Interviewer: What is the target, and where does the binder sit?

Designer: It is an acyl carrier protein from Pedobacter. The binder, an antibody Fv, sits on a mostly helical surface that mixes acidic and hydrophobic residues. All structures and binding effects here are computed, not measured.

Interviewer: The target sequence is: MPELNNTEIIELLRAKIADHVKIEIDQVDPARNLDEIGLSSLQAVIISGELEDVLEVEIDPMIMFENKTINEVAEKIMQLTNG

The starting antibody is: VH: QVQLQESGPGLVAPSQSLSITCTVSGFSLTFDGDNWVRQPPGKGLEWLGMISYIGSTYYNSALKSRLSISKDNSKSQVFLKMNSLHTDDTARYYCARVFSSTKSYWGQGTTVTVSS VL: DIVLTQSPASLSASVGETVTITCRASGNIGHNLAWYQQKQGKSPQLLVYYADILGDGVPSRFSGSGSGTQYSLKINSLQPDDFGSYYCQHGKRTKTFGGGTKLEIK

The predicted pose of the binder on its target:
């Protein structure tokens, strides 16, 4: 399976969040608390499904709720894609 | 903003191969798959296949034996090849990015006529 | 491949009417369904994604509903600009389209 590195996963998350929240991607700080970015629960579920399509792995939507930052979500996703 | 533009041969003889290039420009951080869709004159949309961001390909099962999709990320290009053309392959061919954004992105399409 | 069956294949209605177009999937696709509008000579444009969420800039008189195998697109207060064809599309691995519905305004 093709693998994304940590930076690519962070950029993927930033792009998806920016698109759904309707803000510019440079306003999506990967170290900032996700609650502060304004992502809704529905948006988080939708984004997790879109990530499954891109990464071709199953992703529990709870990953978006159980982690505080994009950096933390990306780390968990790295664990899924690497084993 | 994402823009897609198809480039193809226009007229192709039956039994030959079709090659179409989709050039993607604009915001490069979208991690979308690239889809190929065709529409025969006066008829509906037919999904042909896609290549995912990470390079996996999926094809319409009815056409799979004749299709090949590839890409060159360094050139922001996606390629469609269809072998063994018939006159009923005459259609407008689109590249599109769908199911990965709150918008869909479509090229203008390129018309391919398969005729002797 | 999952087959999407749209009905009706064609529909005529007057300005101001409410119309509903349906899409039935041959297998469960959850919320992975989108609706498109295509006007004569133009590329398709997204109306609804995730079965019931409006795309960017889409008027609120459009709405989608459904899940699983049964989906609907509703157009309230039909406008002359709504003339065209409508397609559903699923996103479950292969992304096939329904057969389309041609909407004609009386």
């Amino acid at each position: 399976m093709p693998e994304l590195n940590n930076t690519e996963i962070i950029e993927l998350l930033r792009a998806k969040i920016a698109d759904h929240v309707k803000i510019e991607i440079d306003q999506v700080d990967p170290a900032r608390n996700l609650d502060e970015i304004g992502l809704s629960s529905l948006q988080a579920v939708i984004i997790s499904g879109e990530l499954e399509d891109v990464l071709e792995v199953e992703i529990d939507p709870m990953i978006m709720f159980e982690n505080k930052t994009i950096n933390e979500v990306a780390e968990k996703i790295m664990q899924l894609t690497n084993g | 903003q994402v823009q897609l533009q198809e480039s193809g041969p226009g007229l192709v003889a039956p039994s030959q191969s079709l090659s179409i290039t989709c050039t993607v420009s604009g915001f490069s951080l979208t991690f979308d798959g690239d889809n190929w869709v065709r529409q025969p004159p006066g008829k509906g949309l037919e999904w042909l296949g896609m290549i995912s961001y990470i390079g996996s390909t999926y094809y319409n099962s009815a056409l799979k034996s004749r299709l090949s999709i590839s890409k060159d990320n360094s050139k922001s290009q996606v390629f469609l090849k269809m072998n063994s053309l018939h006159t009923d392959d005459t259609a407008r061919y689109y590249c599109a990015r769908v199911f990965s954004s709150t918008k869909s992105y479509w090229g203008q399409g390129t018309t391919v006529t398969v005729s002797s | 491949d999952i087959v999407l069956t749209q009905s009706p294949a064609s529909l005529s209605a007057s300005v101001g009417e409410t119309v509903t177009i349906t899409c039935r999937a041959s297998g469960n696709i959850g919320h992975n369904l989108a609706w498109y509008q295509q006007k004569q000579g133009k590329s398709p444009q997204l109306l609804v994604y995730y079965a019931d969420i409006l795309g960017d800039g889409v008027p609120s008189r459009f709405s989608g509903s459904g899940s699983g195998t049964q989906y609907s697109l509703k157009i309230n207060s039909l406008q002359p600009d709504d003339f065209g064809s409508y397609y559903c599309q699923h996103g479950k691995r292969t992304k096939t389209f329904g057969g389309g519905t041609k909407l004609e305004i009386k």

Designer: H: and L: mark heavy- and light-chain residues, and target residues have no prefix. Numbering runs sequentially along each chain. Each step is compared with the parent, the best design so far.

Interviewer: H:F31, in CDR-H1, rests against E11, L12 and A15. Is binding lower or higher after H:F31H?

Designer: Much lower, by prediction. No reliable pose emerges; histidine may be too polar for this helical patch.

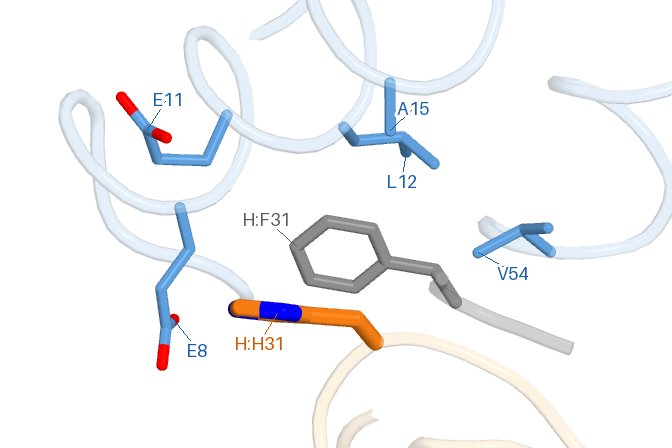
H:F31H overlaid on the parent's pose near E11, L12 and A15, with the old side chain gray, the new one orange and target residues blue. These views use one predicted model apiece and draw its polar contacts as dashes; the text goes by what most predictions agree on, which may be fewer bonds.

Interviewer: At that same patch, does H:F31N reduce affinity?

Designer: Yes, predicted affinity falls sharply. The pose is again uncertain, and a small amide probably cannot replace the ring's nonpolar surface.

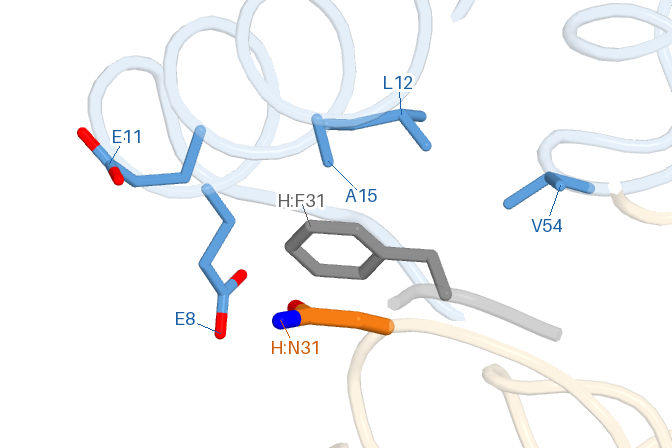
H:F31N overlaid on the parent's pose near E11, L12 and A15.

Interviewer: Neighboring H:T30 has no stable contact. Good or bad for binding: H:T30K?

Designer: Good, as modelled, and it is carried forward. The lysine has no stable contact either, so nothing local explains the gain. Elsewhere, H:F31 reaches L4 and CDR-L3 engages E52 and D53, while CDR-H3 loses hydrogen bonds.

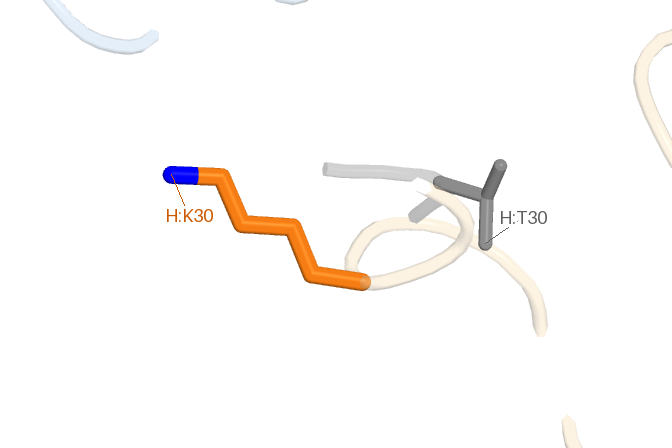
H:T30K, with the old binder overlaid on the new pose and no target residue near enough to draw.

Interviewer: H:S101 hydrogen-bonds to E50, L:Y50 lies on L42 and I46, and L:R93 meets E52, D53 and E56. What's the verdict on H:S101Y/L:Y50D/L:R93H?

Designer: Unfavorable: much weaker predicted binding. H:Y101 leans on E50, L:D50 loses contact, and L:H93 swaps a D53 salt bridge for a bond to its backbone. Making the binder more negative probably suits this acidic surface poorly, though no edit is isolated.

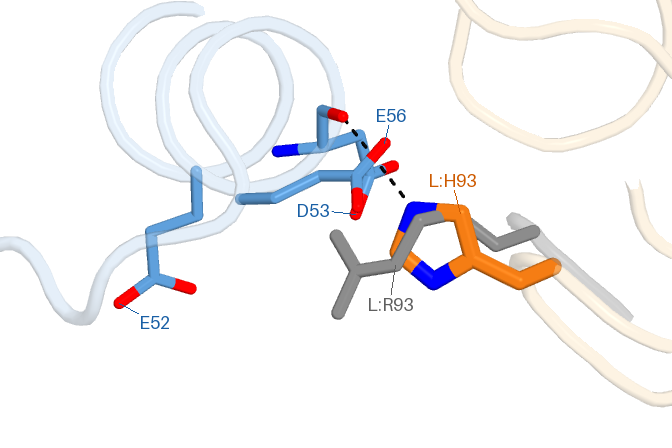
L:R93H beside E52, D53 and E56.

Interviewer: H:I54, in CDR-H2, touches E56. Is binding lower or higher after H:I54L?

Designer: Higher, by prediction, making this the parent. Leucine settles against L4 and L55, perhaps because branching farther from the backbone fits these hydrophobic residues better.

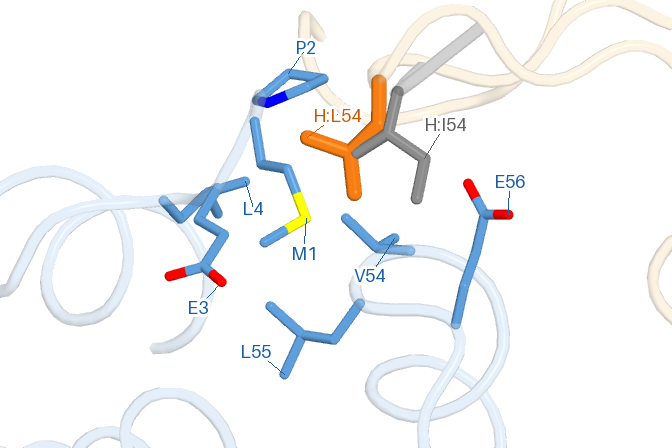
H:I54L beside L4, L55 and E56.

Interviewer: H:F31 now contacts L4, E11, L12 and V54. Does H:F31L reduce affinity?

Designer: Yes, greatly, in the model. Leucine keeps only L12, suggesting that the patch needs a broad ring as well as hydrophobicity.

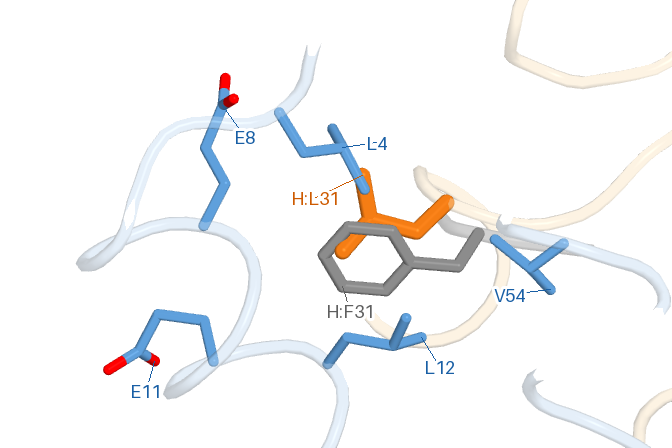
H:F31L beside L4, E11, L12 and V54.

Interviewer: H:S56, in CDR-H2, hydrogen-bonds to E56. Good or bad: H:S56Y?

Designer: Bad for predicted binding. Tyrosine lies against M1 and E56 without that bond, and CDR-L3 loses contacts. A compact hydroxyl may suit the carboxylate better.

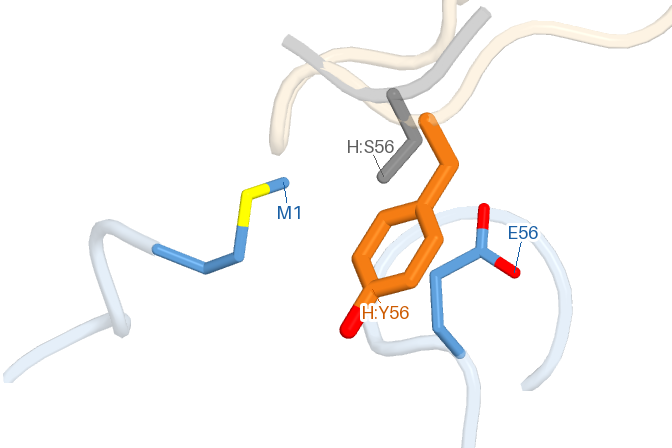
H:S56Y beside M1 and E56.

Interviewer: H:Y53 touches L4, H:L54 touches L4 and L55, and L:D56 pairs with K22 near the like-charged D19. What's the verdict on H:Y53V/H:L54P/L:D56Q?

Designer: Unfavorable: weaker computed binding. Valine meets V54, proline meets E56, and glutamine only grazes D19. Lost packing on L4 or the lost salt bridge could each contribute.

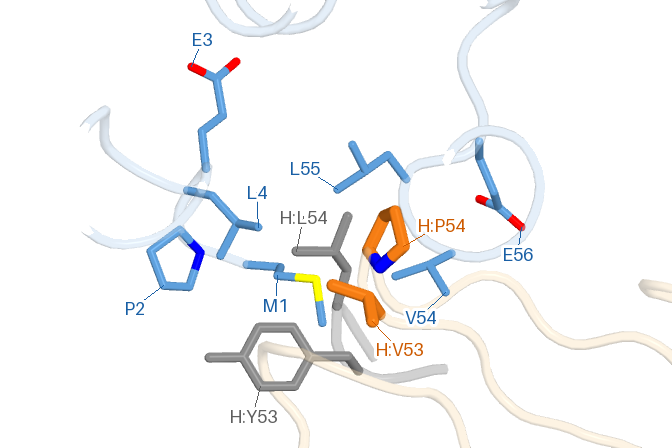
H:Y53V/H:L54P beside L4, V54, L55 and E56.

Interviewer: H:G33 and H:F99 have no stable contacts, while L:K92 pairs with E52 and touches D53. Is binding lower or higher after H:G33S/H:F99W/L:K92R?

Designer: Higher, as predicted, and all three edits join the parent. In CDR-H3, H:W99 covers A15, K16 and D19, with a backbone hydrogen bond to K16. In CDR-L3, L:R92 bonds to the G49 backbone and forms a salt bridge with D53. H:S33 finds no steady partner. The larger ring and arginine's multiple hydrogen-bond donors plausibly help, but their effects cannot be separated.

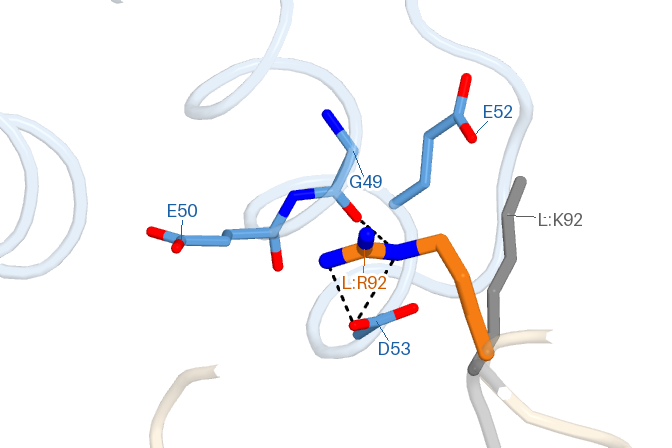
L:K92R beside G49, E52 and D53.

Interviewer: With L:R92 holding G49 and D53, does L:R92Y reduce affinity?

Designer: Yes, the predicted drop is large. There is no dependable pose to inspect, but losing the positive charge beside D53 is a likely cause.

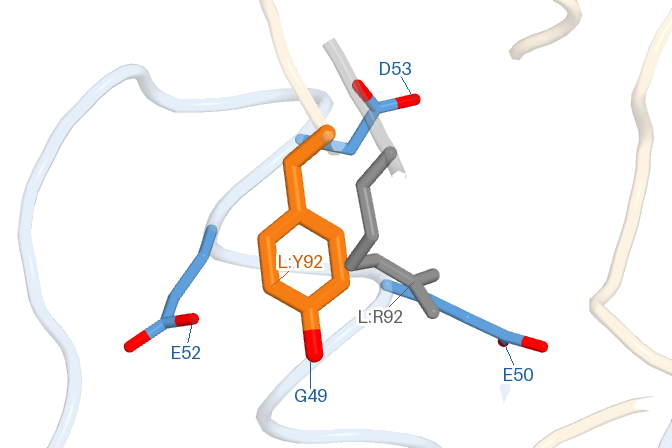
L:R92Y beside G49, E52 and D53.

Interviewer: H:L54 now contacts P2, E3, L4 and L55, H:Y58 hydrogen-bonds to E56, and L:I53 touches L42. Good or bad: H:L54G/H:Y58F/L:I53Q?

Designer: Very bad for modelled binding. Glycine just brushes P2 and E56, phenylalanine lets go of E56, and glutamine stays on L42. Removing leucine's bulk and tyrosine's hydroxyl may both matter.

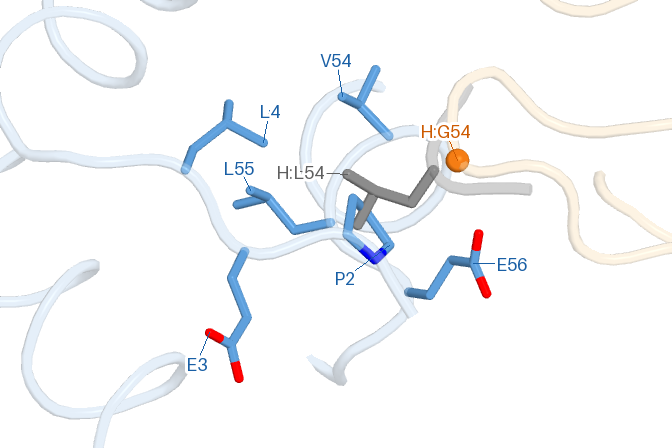
H:L54G beside P2, E3, L4 and L55.

Interviewer: In CDR-L2, L:Y50 covers L42, V45 and I46, and L:I53 touches L42. L:R92 still holds G49 and D53. What's the verdict on L:Y50F/L:I53L/L:R92S?

Designer: Unfavorable: far weaker predicted binding. Phenylalanine loses V45, leucine keeps L42, and serine offers D53 only a hydrogen bond. The missing charge would fit the L:R92Y result, though the other edits may share the blame.

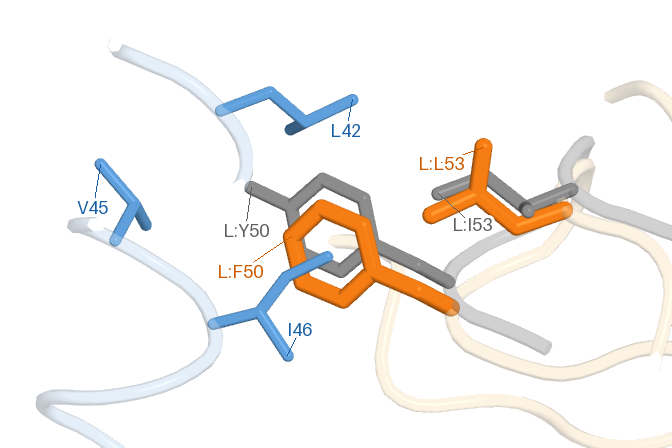
L:Y50F/L:I53L beside L42, V45 and I46.

Interviewer: H:K30 now forms a salt bridge with E11, H:F31 contacts L4, E11, L12 and V54, and H:W99 covers A15, K16 and D19. Is binding lower or higher after H:K30T/H:F31Y/H:W99G?

Designer: Far lower, as computed. Threonine makes a backbone hydrogen bond to K16, tyrosine lies on L12, A15 and V54, and glycine has no lasting contact. Giving up both the salt bridge and the tryptophan surface is probably costly; tyrosine's own effect is unclear.

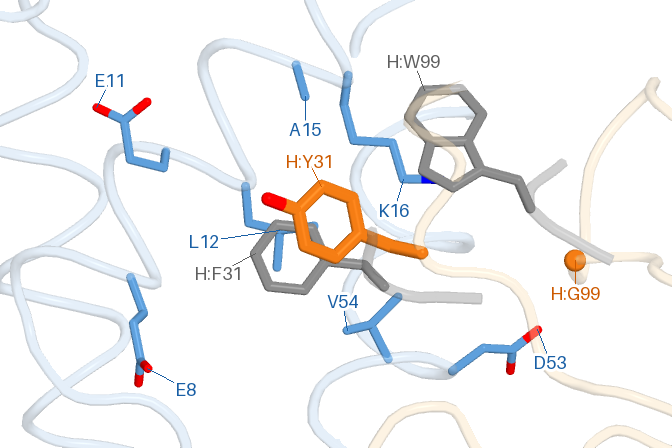
H:F31Y/H:W99G beside E11, L12, A15, K16 and V54.

Interviewer: Given that bridge to E11, does H:K30N alone reduce affinity?

Designer: Yes, predicted affinity drops steeply. Asparagine has no steady contact, and H:W99 loses A15 and its bond to K16. In this parent, lysine's reach and charge appear important.

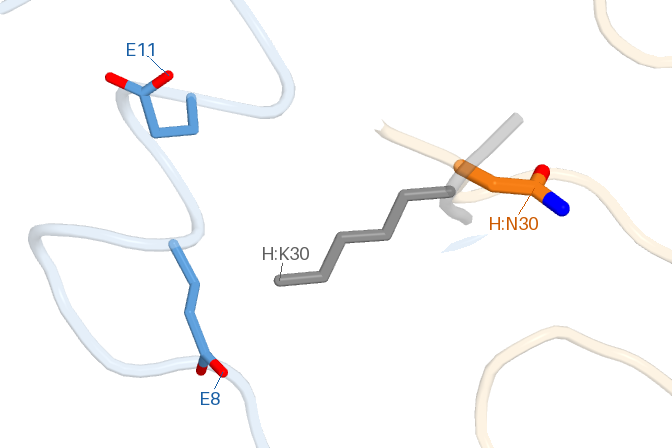
H:K30N beside E8 and E11.

Interviewer: H:S100, in CDR-H3, only skims K16, D19 and E50. Good or bad: H:S100P?

Designer: Very bad, the prediction says. Proline meets D53, while H:W99 comes away from A15 and K16. Its rigid backbone probably reshapes the loop that positions the tryptophan.

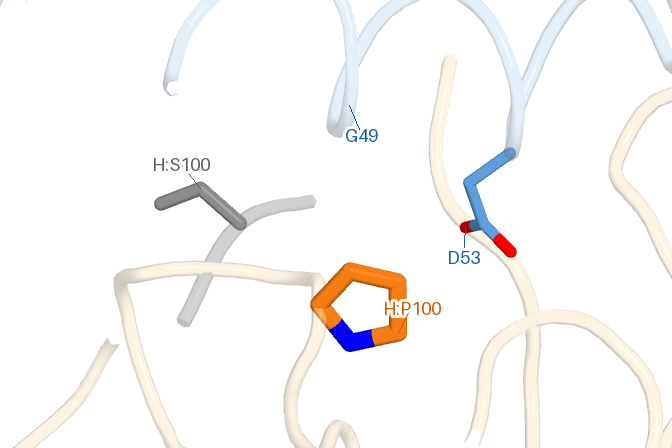
H:S100P beside G49 and D53, with the old binder overlaid on the new pose.

Interviewer: H:S56 still hydrogen-bonds to E56. What's the verdict on H:S56A?

Designer: Unfavorable: much weaker modelled binding. Alanine manages a backbone hydrogen bond to E56, but H:Y58 loses its own bond there. Together with H:S56Y, this suggests that a small hydroxyl supports the network around E56.

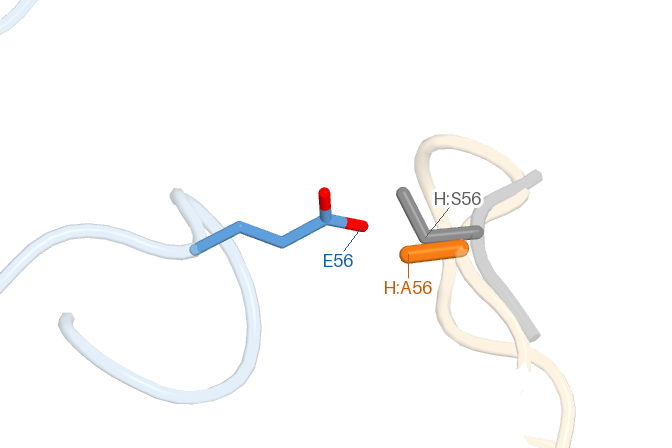
H:S56A beside E56.

Interviewer: H:L54 lies against P2, E3, L4 and L55. Is binding lower or higher after H:L54S?

Designer: Much lower, by prediction. Serine keeps P2 and bonds to E56, which apparently cannot make up for leaving L4 and L55.

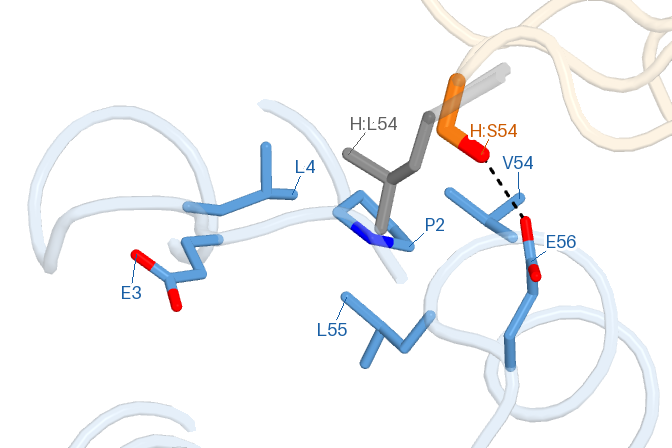
H:L54S beside P2, L4, L55 and E56.

Interviewer: Next to it, H:Y53 rests on L4 and V54. Does H:Y53I reduce affinity?

Designer: Yes, a large loss is expected. Isoleucine keeps only V54, H:K30 loses its salt bridge, and H:F31 leaves L12 and V54. The tyrosine may both reach L4 and brace CDR-H1.

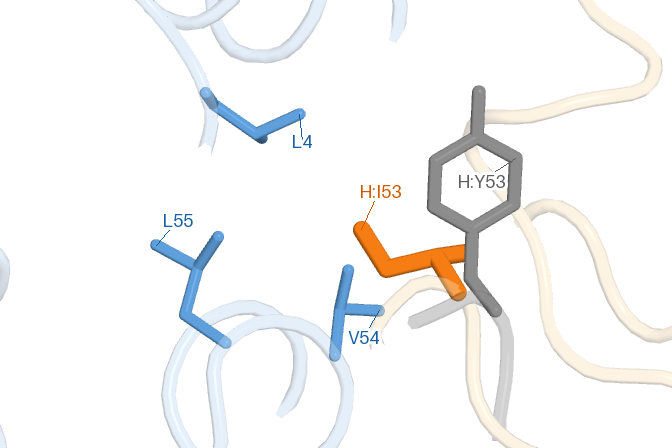
H:Y53I beside L4, V54 and L55.

Interviewer: Which design comes out best?

Designer: The one carrying H:T30K/H:G33S/H:I54L/H:F99W/L:K92R. It is predicted to bind far better than the start, with a confidently modelled interface. Its sequence is: VH: QVQLQESGPGLVAPSQSLSITCTVSGFSLKFDSDNWVRQPPGKGLEWLGMISYLGSTYYNSALKSRLSISKDNSKSQVFLKMNSLHTDDTARYYCARVWSSTKSYWGQGTTVTVSS VL: DIVLTQSPASLSASVGETVTITCRASGNIGHNLAWYQQKQGKSPQLLVYYADILGDGVPSRFSGSGSGTQYSLKINSLQPDDFGSYYCQHGRRTKTFGGGTKLEIK

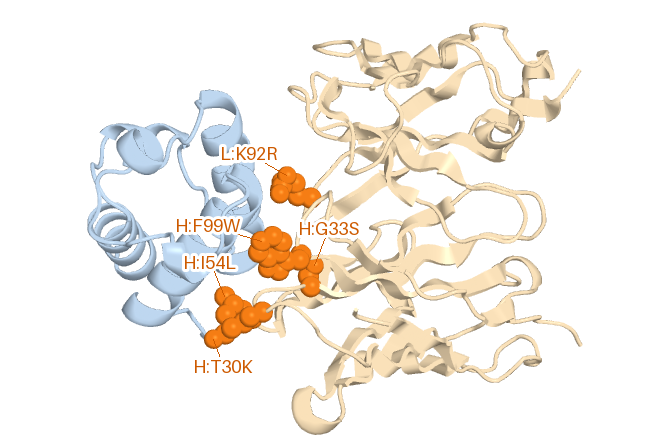
The whole final complex, with the target pale blue, the binder pale orange and side chains that differ from the start as orange spheres.

Interviewer: What does this target want from a binder?

Designer: The predictions favor closely fitted nonpolar surfaces: phenylalanine at H:31 against L4, L12 and V54, tyrosine at H:53 on L4 and V54, and leucine at H:54 on L4 and L55. Tryptophan at H:99 along A15 and K16, and tyrosine at L:50 over L42, V45 and I46, also appear useful, though that evidence comes from combined edits.

Around these, the predictions favor partners for the acidic residues: lysine at H:30 for E11, arginine at L:92 for D53, and a small hydroxyl at H:56, joining H:S52 and H:Y58 around E56. They argue against shrinking the hydrophobic anchors or making them polar, removing those positive charges, replacing H:S56 with alanine or tyrosine, and putting proline at H:100.